# Antibody variants at the basic and aromatic face of a KTSC domain

The site on this bacterial KTSC domain-containing protein posed a mixed chemical problem. Its strands placed arginines beside a tyrosine and a tryptophan, while its loops offered alanines, a proline and polar side chains. An antibody Fv had to accommodate positive charge and nonpolar surface side by side. All structures and binding outcomes here were predicted, and none was measured.

Target sequence: MIEWTDIGGSERIVAEAYDAEAETIYVRFPNGVEYWYAACPPHVWEAFTAQGQSRGKYIADHLNHKPRGRHGG

Starting Fv: VH: QVQLVQSGAEVKKPGASVKVSCKASGYTFTDYFMNWVRQAPGQGLEWMGDIDLENGFVQYDKKFQGRVTMTRDTSISTAYMELSRLRSDDTAVYYCARRILSYPEDGGMDVWGQGTTVTVSS VL: DIQMTQSPSFLSASVGDRVTITCRASQGVLKYFAWYQQKPEKAPKRLIYAISKLQSGVPSRFSGSGSGTEFTLTISSLQPEDFATYYCQQYVEDPKTFGQGTKLEIK

Predicted structure:
């Protein structure tokens, strides 16, 4: 079961979630599209959600080259 | 059943561009990513990038960034790869290969097109 | 980038032989690892994904194993149609990279 956290409107994404057993980050974009990013151990999630971390910049710099796909497809 | 059919062989001069097409049949086109992979004569396989066929999001290998453009036309279930400013070392067979969107274990490329030979010579 | 190194580069074997091919990654790739078979003038065909999961339609004589940085492809009893070039691939991070290939020839 994925537990989503809503994110404020200044970010590139509107929600985020983490599955620690699968080591997978989930993001939801404003248009409702959901992506998963695999190979994300807990320290990656902690950096992604760190105070002051831009989600959009982190995705571009660190997540887009990881295994990725559409969730709920 | 499931099939990727690519456009025919191309001969180009240095400095030109080439656009290779990849038409899908037998499955729901937009449920997949399309990868592009090339193979120079007698050499191994080189990943160039991929595209999410539904929304058009792309990721390119840095060595092709600025020269490659991957697009699709969902109305005809066709993916495209365009490579510009061709050089002789771009001579290769270019493949399209789909990747299922199922959660991450089922990665890699399960179905490949037949390949398109692109020859770049003066 | 993650470099994938296969050994041997060439392998000569007879029908019925048990054959192993190894692949070493320059860093850990977790389970995001596949094997492909390619015959002359044909596209690659995926044999195995997630280290050990057999692609549908691939004969059970093919198996994969390994972890971390070292992986093996095994053909338990070589058949005439298995003479081809084999490639390993990591898909844990872009750019996705392939090994240089192992050409399996008839002895």
């Amino acid at each position: 079961m994925i537990e989503w956290t809503d994110i404020g409107g200044s970010e590139r994404i509107v929600a985020e979630a983490y599955d620690a057993e699968a080591e997978t980050i989930y993001v939801r974009f404003p248009n409702g599209v959901e992506y998963w990013y695999a190979a994300c151990p807990p320290h990656v999630w902690e950096a992604f959600t760190a105070q002051g971390q831009s989600r959009g910049k982190y995705i571009a710099d660190h997540l887009n080259h990881k295994p990725r796909g559409r969730h709920g497809g | 059943q499931v099939q990727l059919v690519q456009s025919g062989a191309e001969v180009k001069k240095p400095g030109a561009s080439v656009k290779v097409s990849c038409k899908a049949s037998g499955y729901t086109f937009t449920d997949y990513f399309m990868n592009w992979v090339r193979q120079a004569p007698g050499q191994g396989l080189e990943w160039m990038g991929d595209i999410d066929l539904e929304n058009g999001f792309v990721q390119y290998d840095k060595k092709f960034q600025g020269r490659v453009t991957m697009t699709r036309d969902t109305s005809i279930s066709t993916a495209y790869m365009e490579l510009s400013r061709l050089r002789s070392d771009d001579t290769a067979v270019y493949y399209c290969a789909r990747r299922i969107l199922s959660y991450p274990e089922d990665g890699g490329m399960d179905v490949w097109g037949q390949g398109t030979t692109v020859t770049v010579s003066s | 980038d993650i470099q994938m190194t296969q050994s041997p580069s060439f392998l000569s074997a007879s029908v019925g032989d048990r054959v192993t091919i190894t692949c070493r990654a320059s860093q850990g790739v977790l389970k995001y690892f596949a094997w492909y078979q390619q015959k002359p003038e044909k596209a690659p065909k995926r044999l195995i994904y997630a280290i050990s999961k057999l692609q549908s339609g691939v004969p059970s004589r093919f198996s994969g194993s390994g972890s971390g940085t070292e992986f093996t492809l095994t053909i338990s009893s070589l058949q005439p149609e298995d003479f081809a070039t084999y490639y390993c691939q990591q898909y844990v991070e872009d750019p996705k990279t392939f090994g240089q290939g192992t050409k399996l020839e008839i002895k």

Numbering is sequential along each chain. Antibody residues are marked VH or VL, and unmarked residues belong to the target. Each round was built on, and compared with, the best design so far, called the incumbent.

In the starting model, VH D50 formed a salt bridge with R68, while VH D52 and VH E54 paired with R70. CDR-H3 lay against W36, A38 and R70, and VL covered A39, H65 and P67.

## CDR-H3 at the strands and CDR-L3 at H65

Round 1 combined VH Y32R, VH L101A and VH Y103D, and predicted binding improved. The leucine had packed against R70. Alanine kept that contact and added hydrogen bonds from its backbone to W36 and to the R70 backbone, suggesting that a smaller side chain let the loop settle against the strands. VH 32 and VH 103 only grazed R70 and W36, respectively, before and after. No swap was isolated, and all three entered the incumbent.

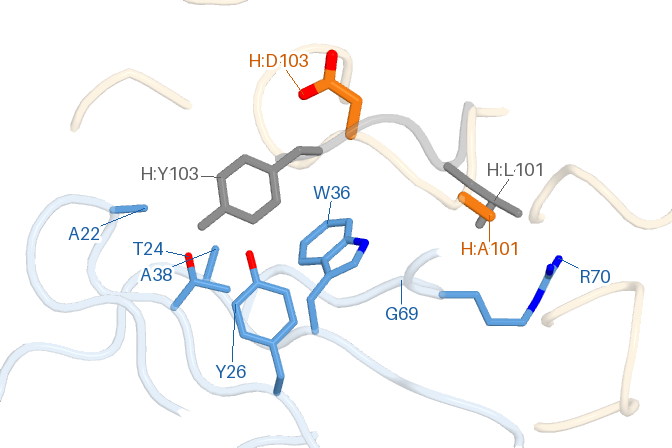
VH L101A and VH Y103D near W36, A38 and R70, with old side chains in gray, new ones in orange and target residues in blue. Only one of the repeated predictions is pictured each time, with dashes for its possible hydrogen bonds; only those that persist from model to model count as bonds in the text.

In round 2, VH A101E with VL D94T scored far below the incumbent. Glutamate rested on G69 and lacked the alanine's backbone hydrogen bonds, whereas threonine preserved the backbone bond and packing at H65. Despite the nearby arginines, small size may have mattered more than negative charge at VH 101.

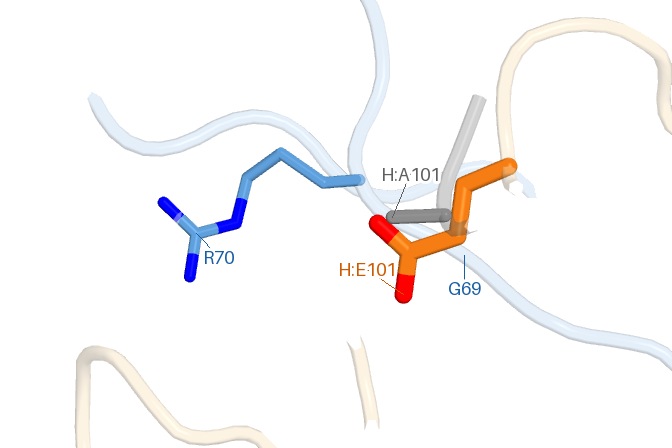
VH A101E beside G69 and R70.

Round 3 introduced VL V92E, VL E93Q and VL D94L, which greatly reduced predicted binding. Locally, glutamate stayed peripheral, glutamine gained packing on H65, and leucine kept the aspartate's contacts with H65. Elsewhere, VH Q59 gained a hydrogen bond to R68, but VH D50 lost its salt bridge there and VL L30 left A39. The cost therefore seemed to arise beyond the edited loop.

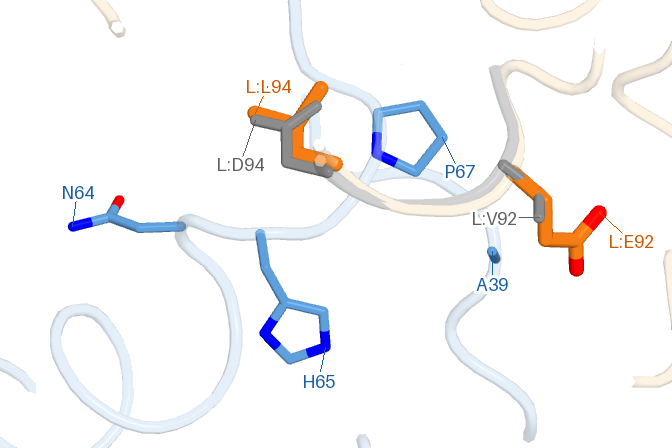
VL D94L and VL V92E with A39, N64, H65 and P67.

## CDR-H2 and its neighbors around Y35, R68 and R70

The round 4 pair, VH N55D and VH R99K, was computed to be strongly unfavorable. Aspartate lost the asparagine's hydrogen bond to Y35, while lysine still bonded to the R68 backbone. VH F57 shifted from Y35 to N64 and R68, VH F33 met Y35, and VH D52 stopped packing on R70. These modest chemical changes apparently disturbed the surrounding fit.

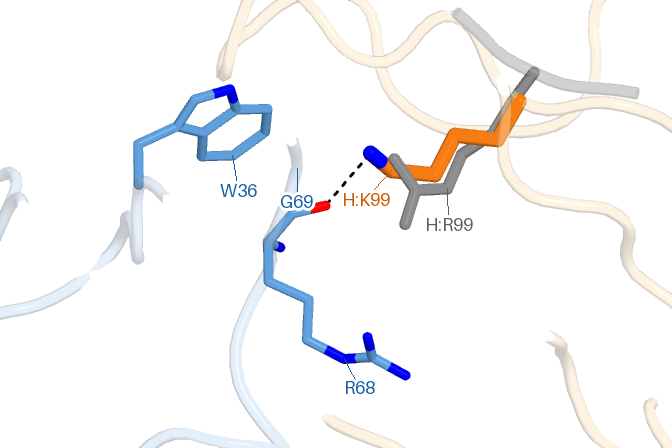
VH R99K near W36, R68 and G69.

VH Q59W and VH P104M, in round 5, were predicted to be harmful. Tryptophan extended the packing on N64 and R68 to Y35 but gave up glutamine's hydrogen bond to the N64 backbone. Methionine kept W36 and exchanged A38 for T24, while the VH A101 backbone bond to W36 disappeared. Added nonpolar bulk did not appear to repay the lost hydrogen bonds.

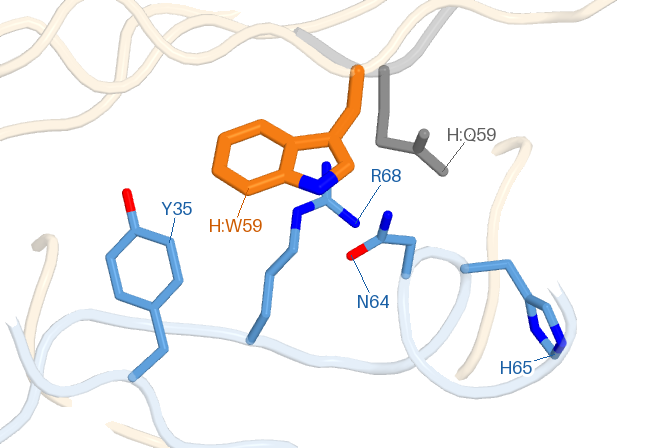
VH Q59W among Y35, N64, H65 and R68.

Predicted binding was sharply reduced in round 6 by VH T30W, VH Q59T and VL V92Y. Tryptophan retained the backbone bond to R70, but the short threonine at VH 59 lost glutamine's hydrogen bond and packing. Tyrosine packed on A39 and bonded to E23, as VL L30 moved from A39 to A22 and VL Y32 left P67. New contacts, including a salt bridge from VH D31 to R70, may have come at the price of a displaced VL.

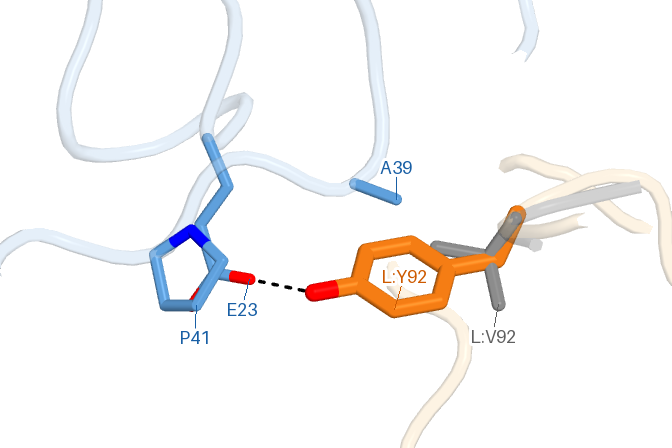
VL V92Y near E23, A39 and P41, with the old binder laid onto the new pose.

Round 7 carried VH R32Y, VH D52T and VL D94H and scored far below the incumbent. No reliable pose emerged, so the new contacts could not be read. VH R32 had been marginal and VL D94 had held H65, while VH D52 had hydrogen-bonded to Y35 and paired with R70. Threonine could not supply that charge, which was one plausible cause.

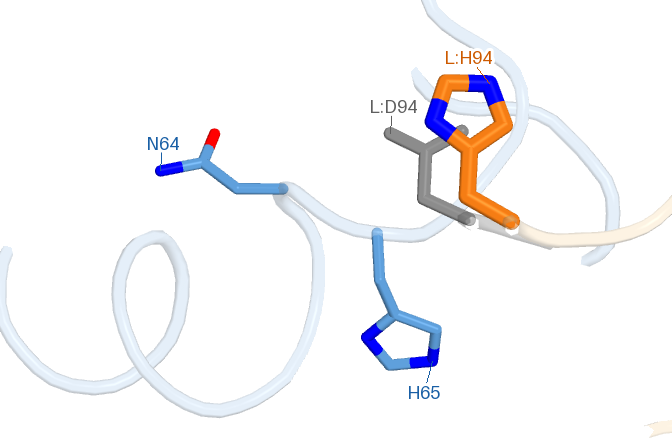
VL D94H beside N64 and H65.

In round 8, VH D52S, VH R99K and VH D103S were together predicted to be very harmful. Serine at VH 52 kept the hydrogen bond to Y35 but lost the salt bridge and packing with R70, suggesting that polarity alone was insufficient. Lysine kept the bond to the R68 backbone, and VH 103 still only brushed W36. Contacts from VH T30 to R70, VH F33 to G69 and VH F57 to Y35 were also lost.

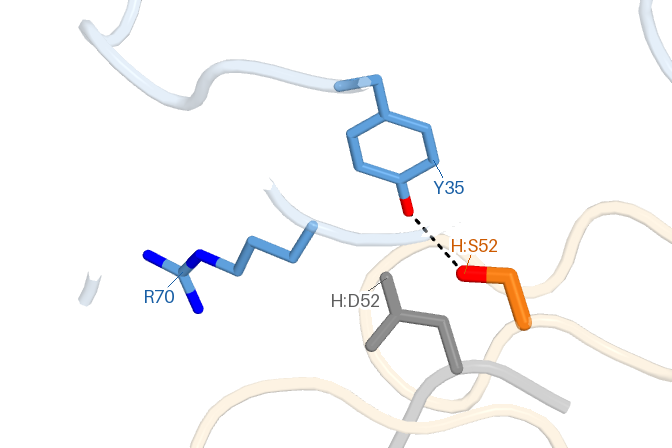
VH D52S with Y35 and R70.

Round 9 paired VH E54D with VL Y32L, and predicted binding was greatly reduced. The glutamate had lain against R70, and the tyrosine against A38 and P67. A shorter acid and the loss of a flat ring could have loosened both patches, but the variant's placement was too uncertain to tell.

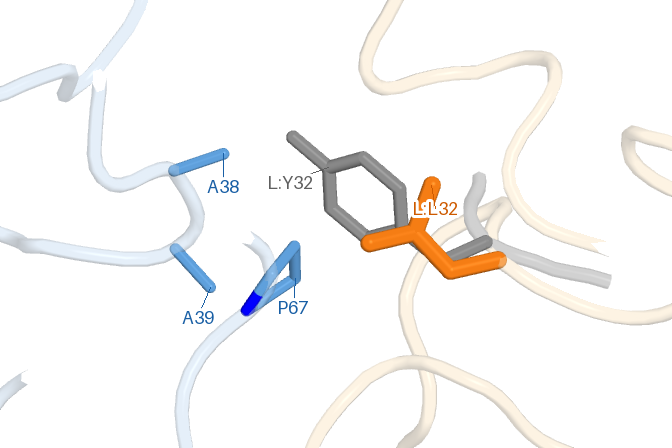
VL Y32L near A38, A39 and P67.

VH F33Y, VH D52R and VL V92T made up round 10, which scored far below the incumbent. The phenylalanine had covered R68 and G69, and the valine had skirted the target's loops. Arginine at VH 52 replaced an acidic partner of R70 with a like charge. Repulsion was a reasonable inference, though there was no dependable pose to support it.

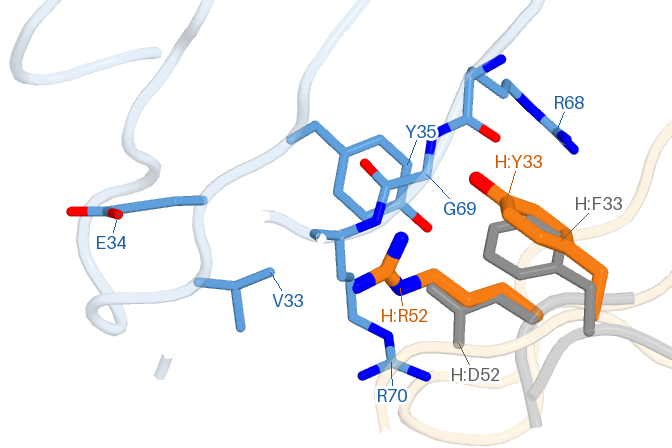
VH F33Y and VH D52R near Y35, R68, G69 and R70, with the variant laid onto the earlier design's pose.

Round 11, with VH D52V and VH P104S, was computed to be highly unfavorable. The complex again could not be modelled with confidence. Valine could offer neither the aspartate's hydrogen bond to Y35 nor its salt bridge to R70, and serine removed the proline ring that had met W36 and A38. Every replacement of VH D52 had fared poorly, although always alongside other swaps.

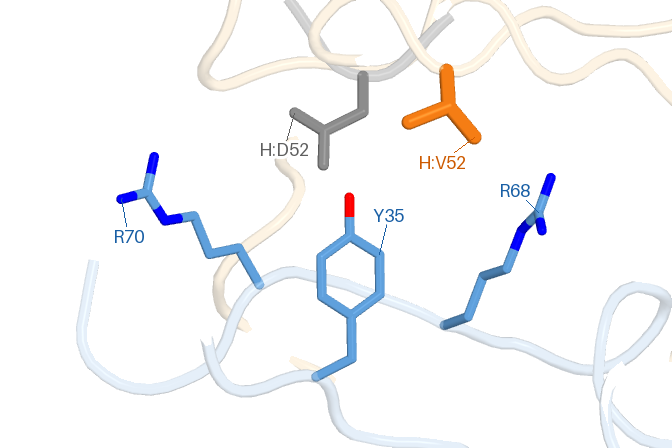
VH D52V with Y35, R68 and R70.

With VH N55A and VH V58I in round 12, predicted binding improved. Alanine gave up the hydrogen bond to Y35 and made only glancing contact with R70, while isoleucine, like valine, scarcely reached R68. VH F33 gained packing on Y35, but it had also done so in round 4, so the contacts did not fully explain the result. The asparagine's bond appeared dispensable, and both swaps were carried forward.

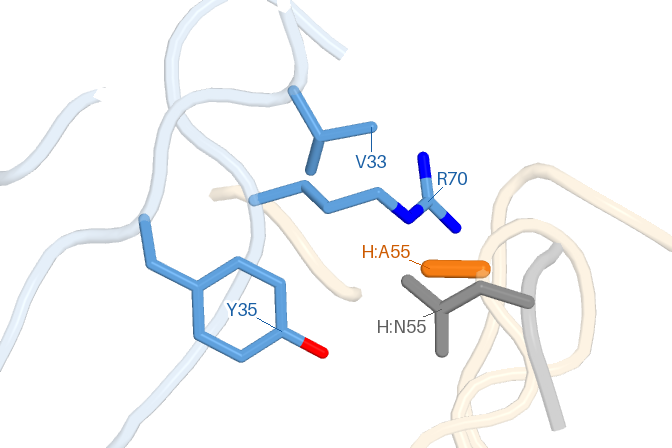
VH N55A near V33, Y35 and R70.

## The aromatic patches and the flanking loops

Round 13 tested VH R32V, VH P104L and VL Y32P, a set predicted to be severely harmful. VH 32 remained at the margin of R70, and leucine kept W36 but lost A38. Proline at VL 32 hardly reached P67, where tyrosine had covered both it and A38. The VH A101 bond to W36 also vanished, and a regained salt bridge from VH E54 to R70 evidently did not compensate.

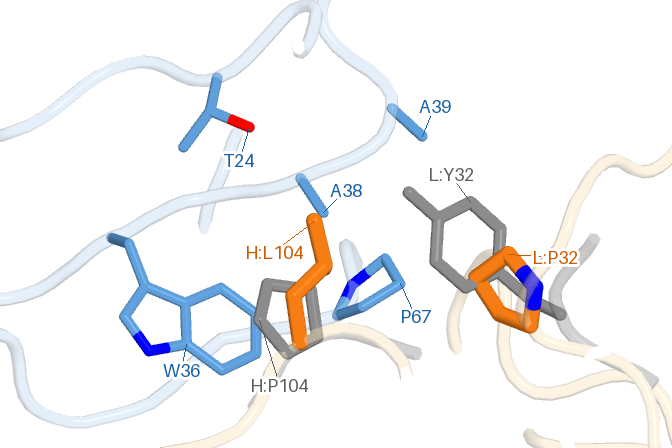
VH P104L and VL Y32P with W36, A38, A39 and P67.

In round 14, VH R32Y with VH F57D scored above the incumbent. The restored tyrosine, like the arginine, only skimmed R70. Phenylalanine had packed on F29 and Y35, whereas aspartate kept Y35 and formed a salt bridge with R68. VL D94 also paired with R68, although the positive VL K96 now lay close to it. Better charge complementarity around R68 was the likely explanation, and this variant became the incumbent.

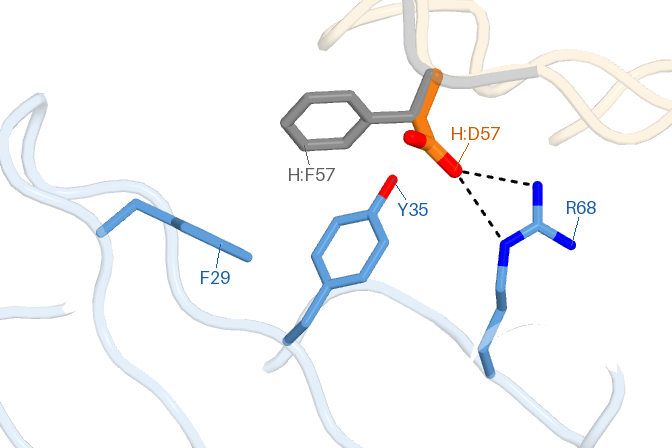
VH F57D beside F29, Y35 and R68.

VL V92F and VL E93D left predicted binding essentially unchanged in round 15. Both positions had touched the target only lightly, and now phenylalanine packed on A39 and aspartate hydrogen-bonded to H65. However, VH F33 lost its packing on Y35 and R68, and VH Q59 came away from R68. Gains and losses may have cancelled, and the incumbent was retained.

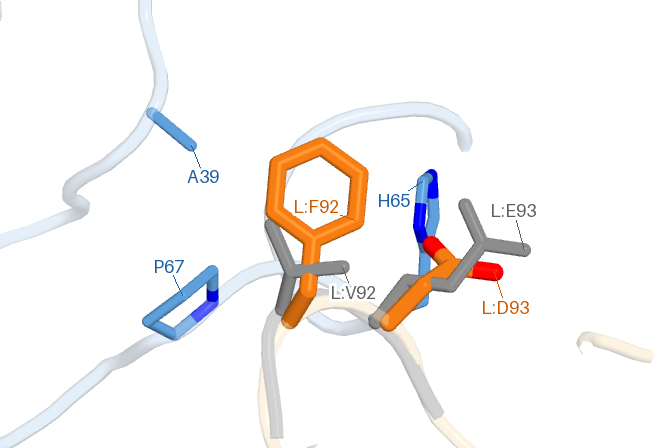
VL V92F and VL E93D near A39, H65 and P67.

Round 16 brought VH S102M and VH P104Y, which were computed to be strongly unfavorable. Methionine packed on R70, which serine had only grazed, and tyrosine added P67 to the proline's contact with W36. Yet VH Q59 left R68, and the VH A101 bond to W36 was lost, as it had been with methionine or leucine at VH 104. The rigid proline may have held CDR-H3 in the shape that bond required.

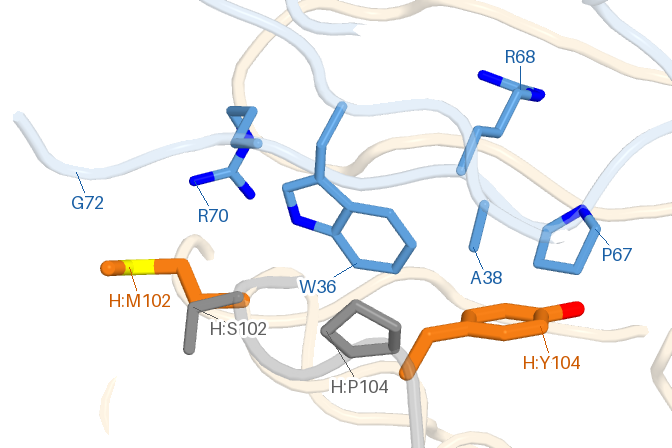
VH P104Y and VH S102M with W36, A38, P67 and R70.

The round 17 variant, VH D57F with VH D103R, scored below the incumbent. Phenylalanine regained F29, but R68 lost its salt bridges to VH 57 and VL D94. Arginine at VH 103 stayed on the fringe of W36, as aspartate had. This mirrored round 14 and supported an acid at VH 57, although the added positive charge could also have contributed.

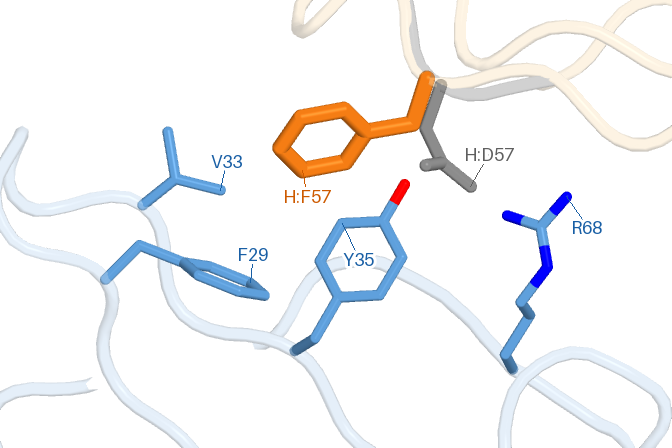
VH D57F among F29, V33, Y35 and R68.

In round 18, VH D50Q, VH D103I and VL V92L greatly reduced predicted binding. Neutral glutamine lost the salt bridge to R68, isoleucine remained marginal at W36, and leucine packed on P67 more closely than valine had. VH F33 also left Y35 and R68, and VH Q59 left N64. Disruption around R68 seemed the likeliest cause, and the incumbent stood.

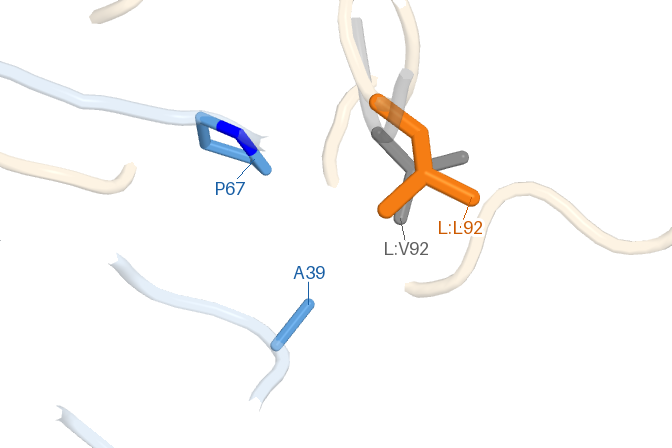
VL V92L beside A39 and P67.

## The whole interface

The best design overall was the round 14 variant, which scored far above the start and had a confidently predicted interface. It differed from the start by VH N55A, VH F57D, VH V58I, VH L101A and VH Y103D.

Final Fv: VH: QVQLVQSGAEVKKPGASVKVSCKASGYTFTDYFMNWVRQAPGQGLEWMGDIDLEAGDIQYDKKFQGRVTMTRDTSISTAYMELSRLRSDDTAVYYCARRIASDPEDGGMDVWGQGTTVTVSS VL: DIQMTQSPSFLSASVGDRVTITCRASQGVLKYFAWYQQKPEKAPKRLIYAISKLQSGVPSRFSGSGSGTEFTLTISSLQPEDFATYYCQQYVEDPKTFGQGTKLEIK

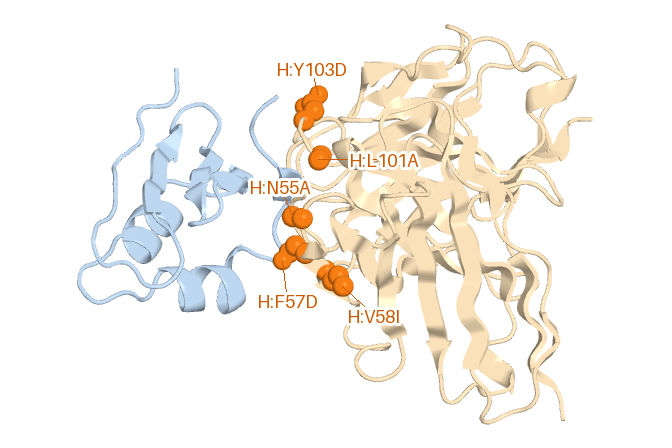
The final complex, with the target in pale blue, the binder in pale orange and side chains that differ from the start as orange spheres.

Because swaps always came in groups, preferences at single positions remained inferences. The predictions chiefly favored acids around the target's arginines: aspartates at VH 50, VH 57 and VL 94 for R68, and at VH 52 for R70 and Y35. In CDR-H3 they favored arginine over lysine at VH 99, a small residue at VH 101 whose backbone could reach W36 and R70, and proline at VH 104. Aromatic rings at VH 33 and VL 32 supplied packing on the strands and loops, respectively, with glutamine at VH 59 against N64 and R68.

The predictions disfavored designs that removed those acids, enlarged VH 101, replaced VH P104 or took the ring from VL 32. Extra bulk at the rim brought no computed benefit when it came with weaker contacts at R68 or lost backbone hydrogen bonds along the strands.